# Reading an antibody interface on a cupin domain protein

The target is a cupin domain protein from Micrococcaceae; cupins are known for their small β-barrel fold. The sequence shown may be one domain of it.

Target sequence: MHLTIAELDQMVAQEWAKASASNNGRSAIAVLKDGRLRHTLITLLTGCKMNDHEKPESATLQVLRGTIVVSWGGESKTIEHGGLYVLPDAIHNVVAIEDSAFLLTSLAG

The binder is an antibody Fv, a VH paired with a VL. Residues are numbered sequentially along each chain shown, not by an antibody scheme.

Starting VH and VL: VH: QVQLQQSGAELVRPGASVTLSCKASGYIFTNSNMHWVKQTPVHGLEWIGTINAFTGGAAYNQKFKGKAILTAGKSSSTAYMELRSLTSEDSAVYYCTGPRDPIQYWGQGTLVTVSA VL: DVVMTQTPLSLPVSLGDQASISCRSSQSLDEVIAKLFLHWYLQKPGQSPNLLIYKASTLASGVPDRFSGSGSGTDFTLKISRVEAEDLGVYFCSQILRHRLTFGGGTKLEIK

Here is the predicted structure of the unmutated complex.
Amino acid sequence: MHLTIAELDQMVAQEWAKASASNNGRSAIAVLKDGRLRHTLITLLTGCKMNDHEKPESATLQVLRGTIVVSWGGESKTIEHGGLYVLPDAIHNVVAIEDSAFLLTSLAG
Amino acid sequence: QVQLQQSGAELVRPGASVTLSCKASGYIFTNSNMHWVKQTPVHGLEWIGTINAFTGGAAYNQKFKGKAILTAGKSSSTAYMELRSLTSEDSAVYYCTGPRDPIQYWGQGTLVTVSA
Amino acid sequence: DVVMTQTPLSLPVSLGDQASISCRSSQSLDEVIAKLFLHWYLQKPGQSPNLLIYKASTLASGVPDRFSGSGSGTDFTLKISRVEAEDLGVYFCSQILRHRLTFGGGTKLEIK
Repeated sequence: MHLTIAELDQMVAQEWAKASASNNGRSAIAVLKDGRLRHTLITLLTGCKMNDHEKPESATLQVLRGTIVVSWGGESKTIEHGGLYVLPDAIHNVVAIEDSAFLLTSLAG
Repeated sequence: QVQLQQSGAELVRPGASVTLSCKASGYIFTNSNMHWVKQTPVHGLEWIGTINAFTGGAAYNQKFKGKAILTAGKSSSTAYMELRSLTSEDSAVYYCTGPRDPIQYWGQGTLVTVSA
Repeated sequence: DVVMTQTPLSLPVSLGDQASISCRSSQSLDEVIAKLFLHWYLQKPGQSPNLLIYKASTLASGVPDRFSGSGSGTDFTLKISRVEAEDLGVYFCSQILRHRLTFGGGTKLEIK
């Protein structure tokens, strides 16, 4: 499967619209499910939080649009447009400080 | 360096409409939202709405739904606010502000005076 | 929607006094969100608002350390340990939740 830049931007716009309609200001759509590998496009509105419950085995976040803050155990990291972050081996949360879209790459179950 | 340059003061009659502009420079316009804020002595600072410069979608304070229409020109890096059906209560200074939290860049303000 | 209530609305002081300004939200917010998006601005006469404190307690660049911010949950406070003439103006707190930017009603710091 190949998504062009235009197609990805269209997905981002559609997911932001869904996030705007949701109670928690978040929307997610699977871009890839292949065996254990997952690519998930997540949108999160300014001032909304996504709790990550348990640490994933291996996961990264890449910010496509906006800016997010990832926090864990008293630590935090701000990730701006284009930044790729390897998620900490700890329970963490994500807050959008701008309307954001990011790609979560992870291994399921 | 981030700059937000607003259009000039407006003197308008009741019932008319006006469009204010805010030209952004010093950052990638489509990467951040733009906020519009009204200031009067009576109400202080009031958030009008926020435009997502990437999608063109806007969120509004319920008080200003139908009064304000927010749009953005991506190629010109300019945000616009149309104020409709003006009354004396719309006389205010209007700011654009952003690009990202914490909000620290404000336009110079546009004075709108609605007078018969 | 969240309403931000500032007190007092007017705060007359003498130079050198300590000053304290309160900002309270109308509803309980998530603790992370409340602190992360609680900001303070100073608007001097004839100027646009200027960021003074962000994330409830972090001083913006160039802001002197006589300013401090504190608080959590619904209640936040800005303090000036020793008021100087350049501190006069109107102070605003702000909060963001789900796109919605809200401001306190303002506190005018003025000479007695």

The site combines helix residues (Asp9, Ala13, Trp16, Ser20), strand residues (Gly47 to Lys49, Arg65, Val69, Val95) and loops, including Thr46 and His81 to one side and Ile97 to Asp99 at another. In the starting model, VH Phe54 lies against Trp16 and Arg65, VH Asn33 hydrogen-bonds to Asp99, VL Asp30 forms a salt bridge with Lys49, and VL Ile33, Leu36 and Phe37 cover Val95. Structures and binding changes alike are computed by a structure prediction model; none is measured.

Each candidate below is compared with the baseline, the best design so far.

## VH D101H

Problem: VH Asp101, in CDR-H3, packs on target Ile97. Classify the D101H variant as affinity-enhancing, affinity-reducing or neutral in the prediction.

Solution: Predicted affinity-enhancing, so it becomes the baseline. His101 keeps the Ile97 contact, while VL Leu36 gains Val69 and VL Ile33 loses Cys48. A likely reason is that the substitution removes a negative charge near acidic Glu98.

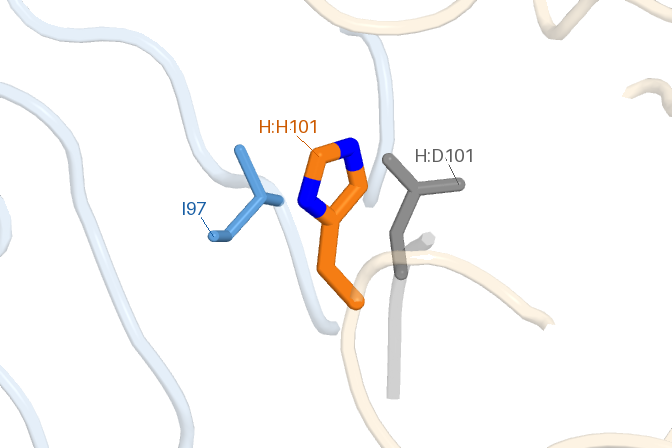
VH D101H beside target Ile97, with the old side chain gray, the new one orange and the target residue blue. Here and below, any dashes link polar atoms that lie close in one sampled model; the text goes by what most predictions agree on, which may be fewer bonds.

## VH N33F

Problem: VH Asn33, in CDR-H1, hydrogen-bonds to target Asp99. Classify the effect of N33F on predicted binding as increased, decreased or unchanged.

Solution: Decreased, by a large predicted margin; the baseline stays. Phe33 cannot be placed reliably in the model, and the Asp99 hydrogen bond is gone. Presumably a nonpolar ring cannot stand in for the polar amide here.

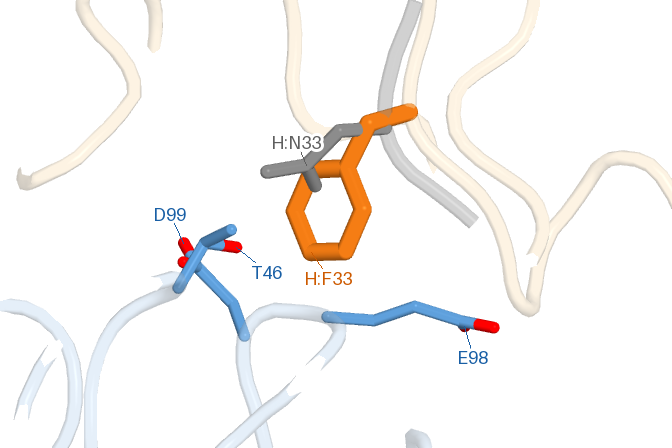
VH N33F with target Thr46, Glu98 and Asp99.

## VH F54L / VL I33V

Problem: VH Phe54 (CDR-H2) packs on Asp9, Val12, Trp16 and Arg65; VL Ile33 (CDR-L1) packs on Gly47 and Val95. Does F54L/I33V gain or lose predicted affinity?

Solution: It is predicted to lose affinity, and the baseline is kept. Leu54 gives up Asp9 but holds the other three, and Val33 only grazes Gly47. VL Leu97 gains Gly47, while VL His99 loses its backbone pairing with Thr46. Both new side chains are smaller, which probably costs nonpolar contact, though the two effects are not separated.

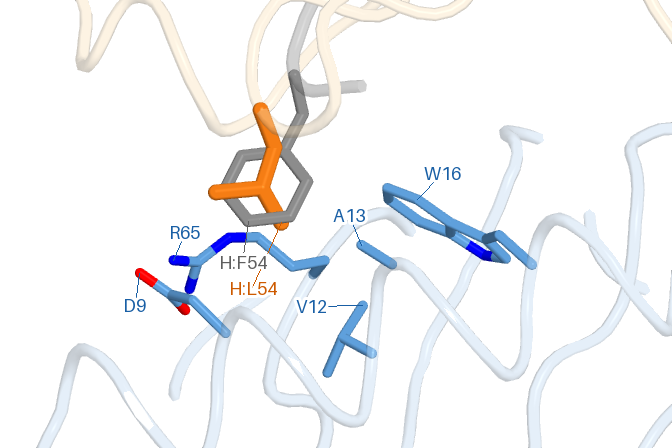
VH F54L with target Asp9, Val12, Ala13, Trp16 and Arg65.

## VH N33D

Problem: Suppose VH Asn33, the Asp99 partner in CDR-H1, were aspartate. Would N33D make a poorer binder in the prediction?

Solution: Yes, a much poorer one by prediction, so the baseline is unchanged. Asp33 still packs on Asp99, but the hydrogen bond is lost and two negative charges now sit close together. Their repulsion is the likely reason.

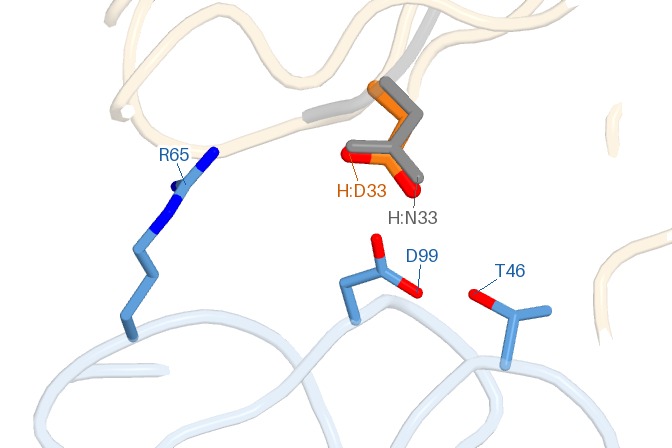
VH N33D with target Thr46, Arg65 and Asp99.

## VL L36H / R98S

Problem: VL Leu36 (CDR-L1) packs on Val69, Val95 and Ile97. VL Arg98 (CDR-L3) packs on Asn23 and Cys48 and hydrogen-bonds to the Asn23 backbone. Rank L36H/R98S against the baseline: which is predicted to bind more strongly?

Solution: The baseline, by a wide predicted margin, and it stays. Neither His36 nor Ser98 settles into a reliable position, so both sets of contacts disappear. Polar histidine probably suits the nonpolar patch poorly, and serine is much shorter than arginine; the share of each is unknown.

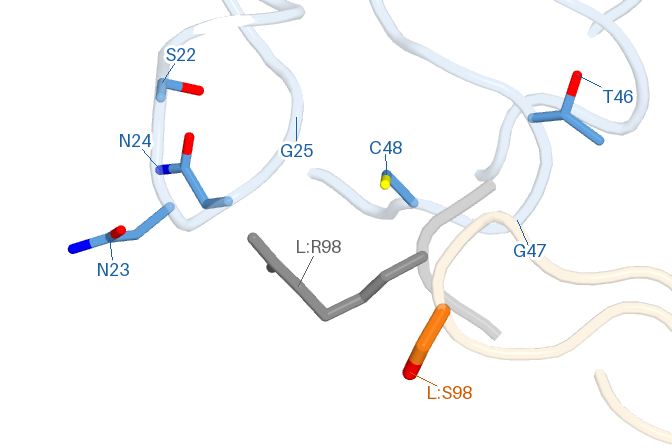
VL R98S with target Ser22, Asn23, Asn24, Gly25, Thr46, Gly47 and Cys48.

## VL L97V / R98H

Problem: In CDR-L3, VL Leu97 has no steady target contact, while Arg98 holds Asn23 and Cys48. Gain, loss or no change in predicted affinity from L97V/R98H?

Solution: A predicted gain, and this pair is carried forward. His98 gives up Asn23, keeps Cys48 and adds backbone pairing with Gly47; Val97 touches Gly47 lightly. VH His101 also gains a backbone hydrogen bond to Glu98. The new pairing may help, but the pair was not split, so neither substitution earns sole credit.

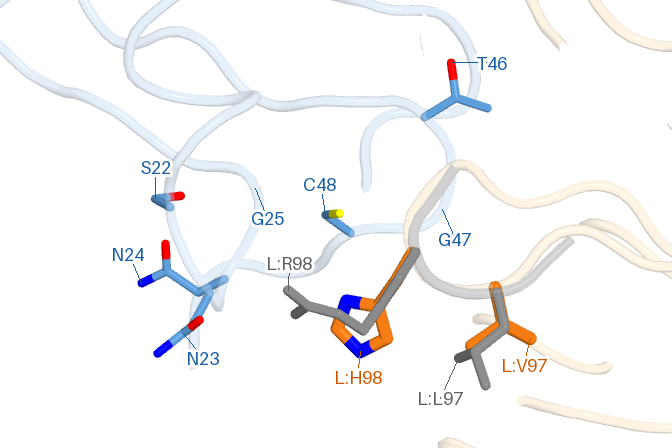
VL L97V and R98H with target Ser22, Asn23, Asn24, Gly25, Thr46, Gly47 and Cys48.

## VL I96L

Problem: VL Ile96, in CDR-L3, packs on target Thr46. Classify I96L as affinity-enhancing, affinity-reducing or neutral in the prediction.

Solution: Predicted neutral; the baseline does not move. Leu96 keeps Thr46. Nearby, VL Ile33 gains Cys48 and Lys49, while VH Arg100 loses Glu98. Leucine and isoleucine match in size and greasiness, which probably explains the small effect.

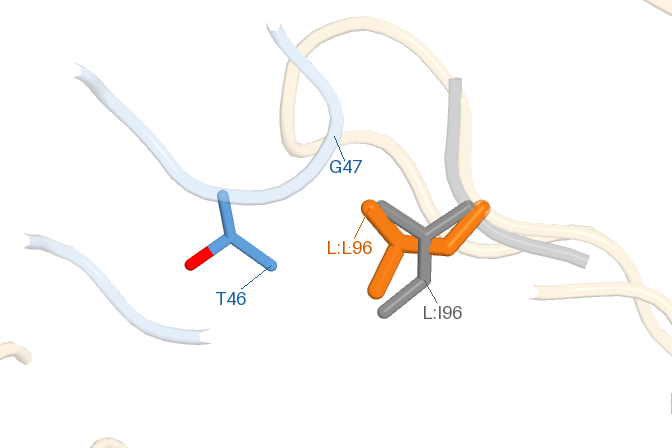
VL I96L with target Thr46 and Gly47.

## VH T55S / H101S / VL H99R

Problem: VH Thr55 (CDR-H2) packs on Ala13 and Trp16, VH His101 (CDR-H3) on Ile97, and VL His99 (CDR-L3) on Leu45. Classify the effect of T55S/H101S/H99R on predicted binding as increased, decreased or unchanged.

Solution: Essentially unchanged in the prediction, so the baseline stays. Ser55 keeps both contacts. Ser101 keeps Ile97 but loses the backbone hydrogen bond to Glu98, and VH Arg100 also leaves Glu98. Arg99 adds a hydrogen bond to Ser20 and a salt bridge with Asp99. Gains and losses may offset each other.

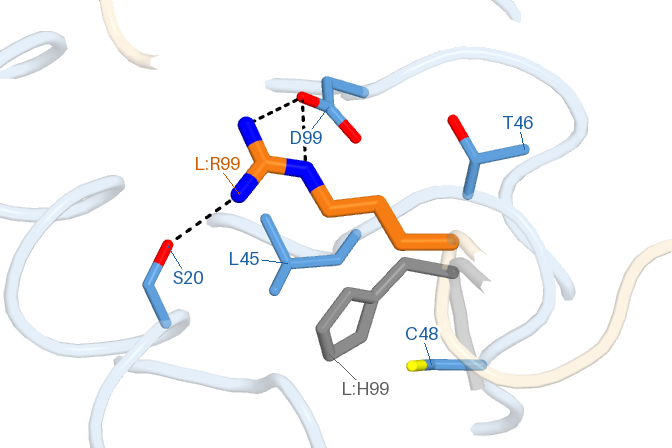
VL H99R with target Ser20, Leu45, Thr46, Cys48 and Asp99.

## VH I103H / VL I96L

Problem: VH Ile103, in CDR-H3, has no steady target contact; VL Ile96 packs on Thr46. Does I103H/I96L gain or lose predicted affinity?

Solution: It is predicted to gain affinity and becomes the baseline. Leu96 keeps Thr46, and His103 still touches nothing steadily. VH Thr30, Asn31 and Ser32 pick up Arg65, His81 and Glu98, while Arg100 and His101 lose contacts at Ile97 and Glu98. Because I96L alone was neutral on this same baseline, the gain seems to need I103H, but the contacts do not show how it acts.

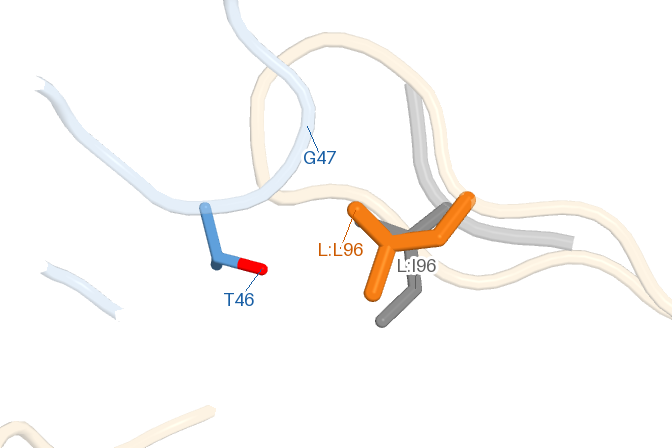
VL I96L, in the candidate that also carries VH I103H, with target Thr46 and Gly47.

## VH H101F / VL V32F

Problem: VH His101 (CDR-H3) now packs on Thr67, Thr78 and Glu80, with a hydrogen bond to Glu80; VL Val32 (CDR-L1) only grazes the strands. Suppose H101F/V32F were present. Would the binder be poorer in the prediction?

Solution: Yes, far poorer by prediction; the baseline remains. Phe101 moves to Ile97, and Phe32 packs on Val69 and Val95. The CDR-H1 contacts with Arg65, His81 and Glu98 vanish. Two bulky rings arrive together and may crowd the site, but the contacts do not say which matters more.

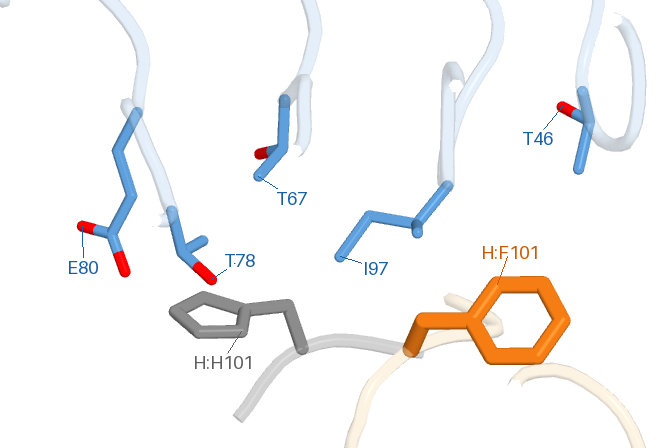
VH H101F with target Thr46, Thr67, Thr78, Glu80 and Ile97.

## VH P99F

Problem: VH Pro99, in CDR-H3, lightly touches target Glu98. Rank P99F against the baseline: which is predicted to bind more strongly?

Solution: The baseline, by a large predicted margin, so it stays. Phe99 makes equally light contact with Ile97 and Glu98. VH Thr30, Asn31 and Ser32 lose Arg65, His81 and Glu98 respectively, though Asn31 then hydrogen-bonds to Arg65 and Phe54 gains Val12 and Ala13. The larger ring may disturb neighboring loops; its own contacts do not explain the drop.

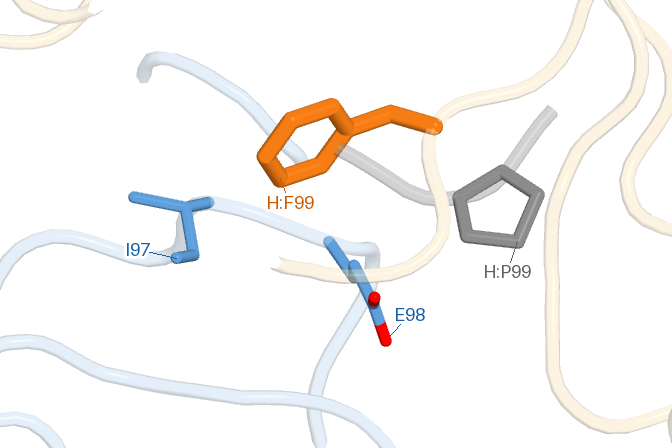
VH P99F with target Ile97 and Glu98.

## VH R100K / VL H99R

Problem: VH Arg100 (CDR-H3) makes a backbone hydrogen bond to Glu98; VL His99 (CDR-L3) packs on Leu45. Gain, loss or no change in predicted affinity from R100K/H99R?

Solution: No real change is predicted, and the baseline is retained. Lys100 merely brushes Glu98. Arg99 again reaches Ser20 and pairs with Asp99, adding Thr46 packing. Arginine's positive charge suits acidic Asp99, but losses elsewhere, including His101 from Thr67 and Thr78, may cancel the benefit.

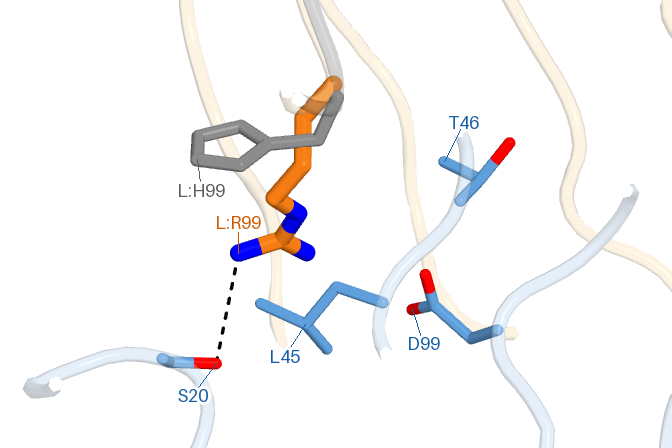
VL H99R with target Ser20, Leu45, Thr46 and Asp99.

## VL L36A / L96M

Problem: VL Leu36 (CDR-L1) packs on Val69 and Val95, and VL Leu96 (CDR-L3) on Thr46. Classify L36A/L96M as affinity-enhancing, affinity-reducing or neutral in the prediction.

Solution: Predicted strongly affinity-reducing; the baseline stays. Ala36 only skims Ile97, whereas Met96 keeps Thr46. VH Asn33 also loses Asp99. Alanine is probably too small to cover the nonpolar patch, though the pair was not tested apart.

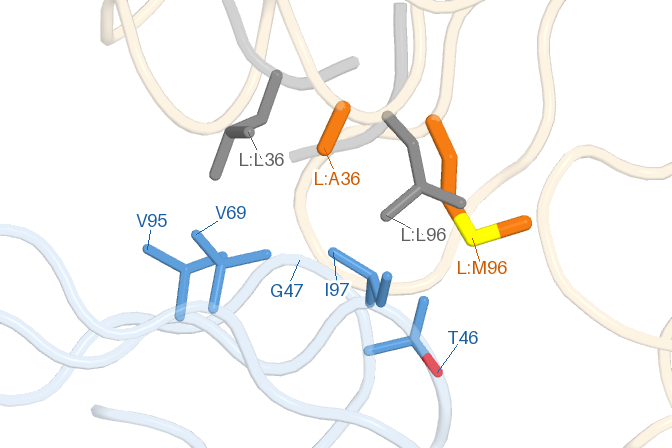
VL L36A and L96M with target Thr46, Gly47, Val69, Val95 and Ile97.

## VL D30W / I33Y / H99T

Problem: In CDR-L1, VL Asp30 forms a salt bridge with Lys49 and Ile33 packs on Val95; in CDR-L3, His99 packs on Leu45. Classify the effect of D30W/I33Y/H99T on predicted binding as increased, decreased or unchanged.

Solution: Sharply decreased in the prediction, so the baseline holds. Trp30 packs on Lys49 and Asn93 without the salt bridge. Tyr33 adds Gly47, and Thr99 keeps Leu45 and the Thr46 backbone pairing. Losing the charge that complements Lys49 is a plausible cause, but three changes came together.

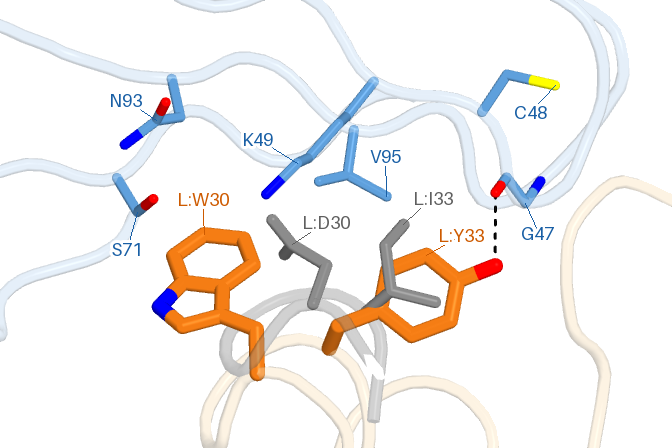
VL D30W and I33Y with target Gly47, Cys48, Lys49, Ser71, Asn93 and Val95.

## VH G57D / H101S / VL H99R

Problem: VH Gly57 (CDR-H2) has no steady contact, VH His101 (CDR-H3) reaches Thr67, Thr78 and Glu80, and VL His99 (CDR-L3) packs on Leu45. Does G57D/H101S/H99R gain or lose predicted affinity?

Solution: It is predicted to gain affinity and becomes the baseline. Asp57 and Arg99 each hydrogen-bond to Ser20, and Arg99 also packs on Leu45 and Thr46. Ser101 keeps only faint contacts. The added polar contacts at Ser20 may outweigh what Ser101 gives up, but no single substitution is isolated.

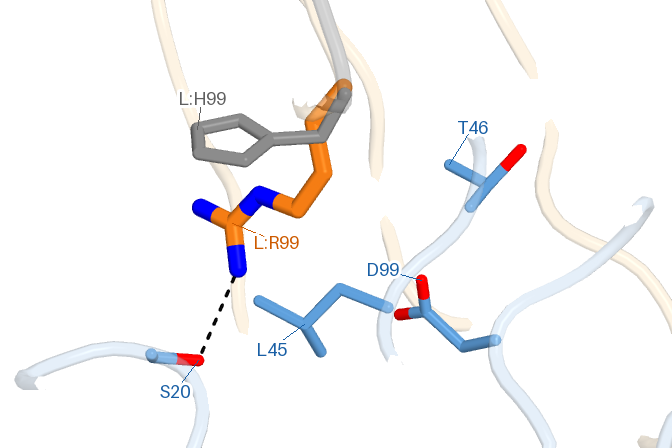
VL H99R with target Ser20, Leu45, Thr46 and Asp99.

## VH F54P / VL V32I / R99L

Problem: VH Phe54 (CDR-H2) packs on Asp9, Trp16 and Arg65, VL Val32 (CDR-L1) on Asn93, and VL Arg99 (CDR-L3) holds Ser20, Leu45 and Thr46. Suppose F54P/V32I/R99L were present. Would the binder be poorer in the prediction?

Solution: Yes, much poorer by prediction; the baseline stays. None of the three new side chains takes a dependable position, so their contacts all go. Proline lacks the aromatic ring and leucine the charge, which probably hurts, but the shares cannot be divided.

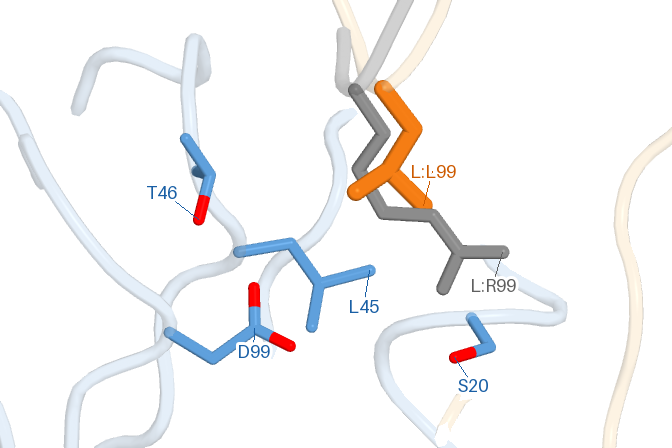
VL R99L with target Ser20, Leu45, Thr46 and Asp99.

## VH N52D / R100Y / VL V97F

Problem: VH Asn52 (CDR-H2) packs on Trp16 and hydrogen-bonds to Asp99, VH Arg100 (CDR-H3) makes a backbone hydrogen bond to Glu98, and VL Val97 (CDR-L3) grazes Gly47. Rank N52D/R100Y/V97F against the baseline: which is predicted to bind more strongly?

Solution: The baseline, by a wide predicted margin, and it is kept. Asp52 still packs on Trp16 but puts a second negative charge beside Asp99. Tyr100 keeps its backbone bond, and Phe97 touches only lightly. VL Arg99 gains a salt bridge with Asp99, yet VH Thr30 loses Arg65. Charge repulsion at Asp99 is the likeliest culprit, though not isolated.

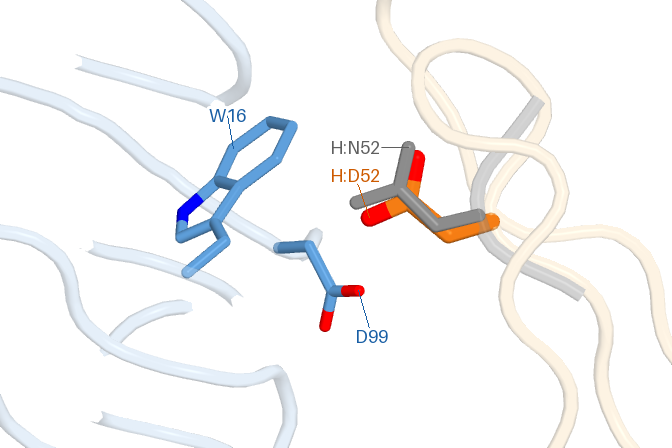
VH N52D with target Trp16 and Asp99.

## The best design

The last baseline is the G57D/H101S/H99R candidate, predicted to bind far better than the start. Relative to the start it carries VH G57D, D101S and I103H, and VL I96L, L97V, R98H and H99R.

Final VH and VL: VH: QVQLQQSGAELVRPGASVTLSCKASGYIFTNSNMHWVKQTPVHGLEWIGTINAFTGDAAYNQKFKGKAILTAGKSSSTAYMELRSLTSEDSAVYYCTGPRSPHQYWGQGTLVTVSA VL: DVVMTQTPLSLPVSLGDQASISCRSSQSLDEVIAKLFLHWYLQKPGQSPNLLIYKASTLASGVPDRFSGSGSGTDFTLKISRVEAEDLGVYFCSQLVHRRLTFGGGTKLEIK

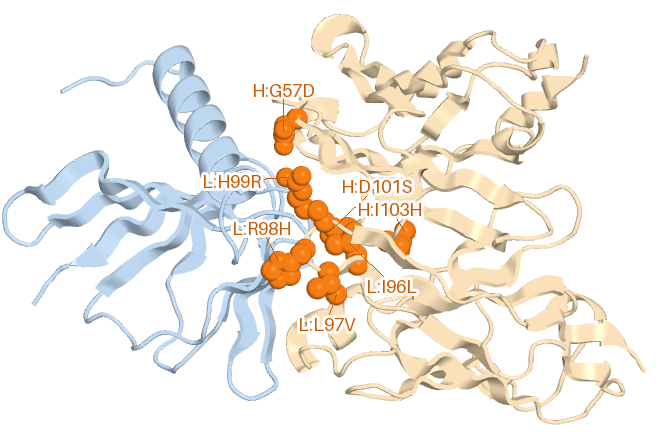
The whole final complex, with the target pale blue, the binder pale orange and the side chains that differ from the start shown as orange spheres.

## What this target wants from a binder

The predictions favor neutral, polar side chains facing Asp99: asparagine at VH 33, where phenylalanine and aspartate both fail alone, and probably at VH 52. Extra acids there are best avoided. Against Val69, Val95 and Ile97, they favor a full-sized nonpolar side chain at VL 36; histidine and alanine both fare badly, each in company. VH 54 seems to want its aromatic ring against Trp16 and Arg65, and VL 30 an acid facing Lys49, though both lessons come from combined changes.

VL 96 accepts leucine or isoleucine against Thr46. Histidine at VL 98, and arginine at VL 99 with aspartate at VH 57 near Ser20, appear in improved combinations; arginine at VL 99 was neutral in two others. At VH 101, replacing aspartate with histidine helps, and serine is tolerated. Proline at VH 99 is worth keeping, and histidine at VH 103 seems useful for reasons the contacts leave open.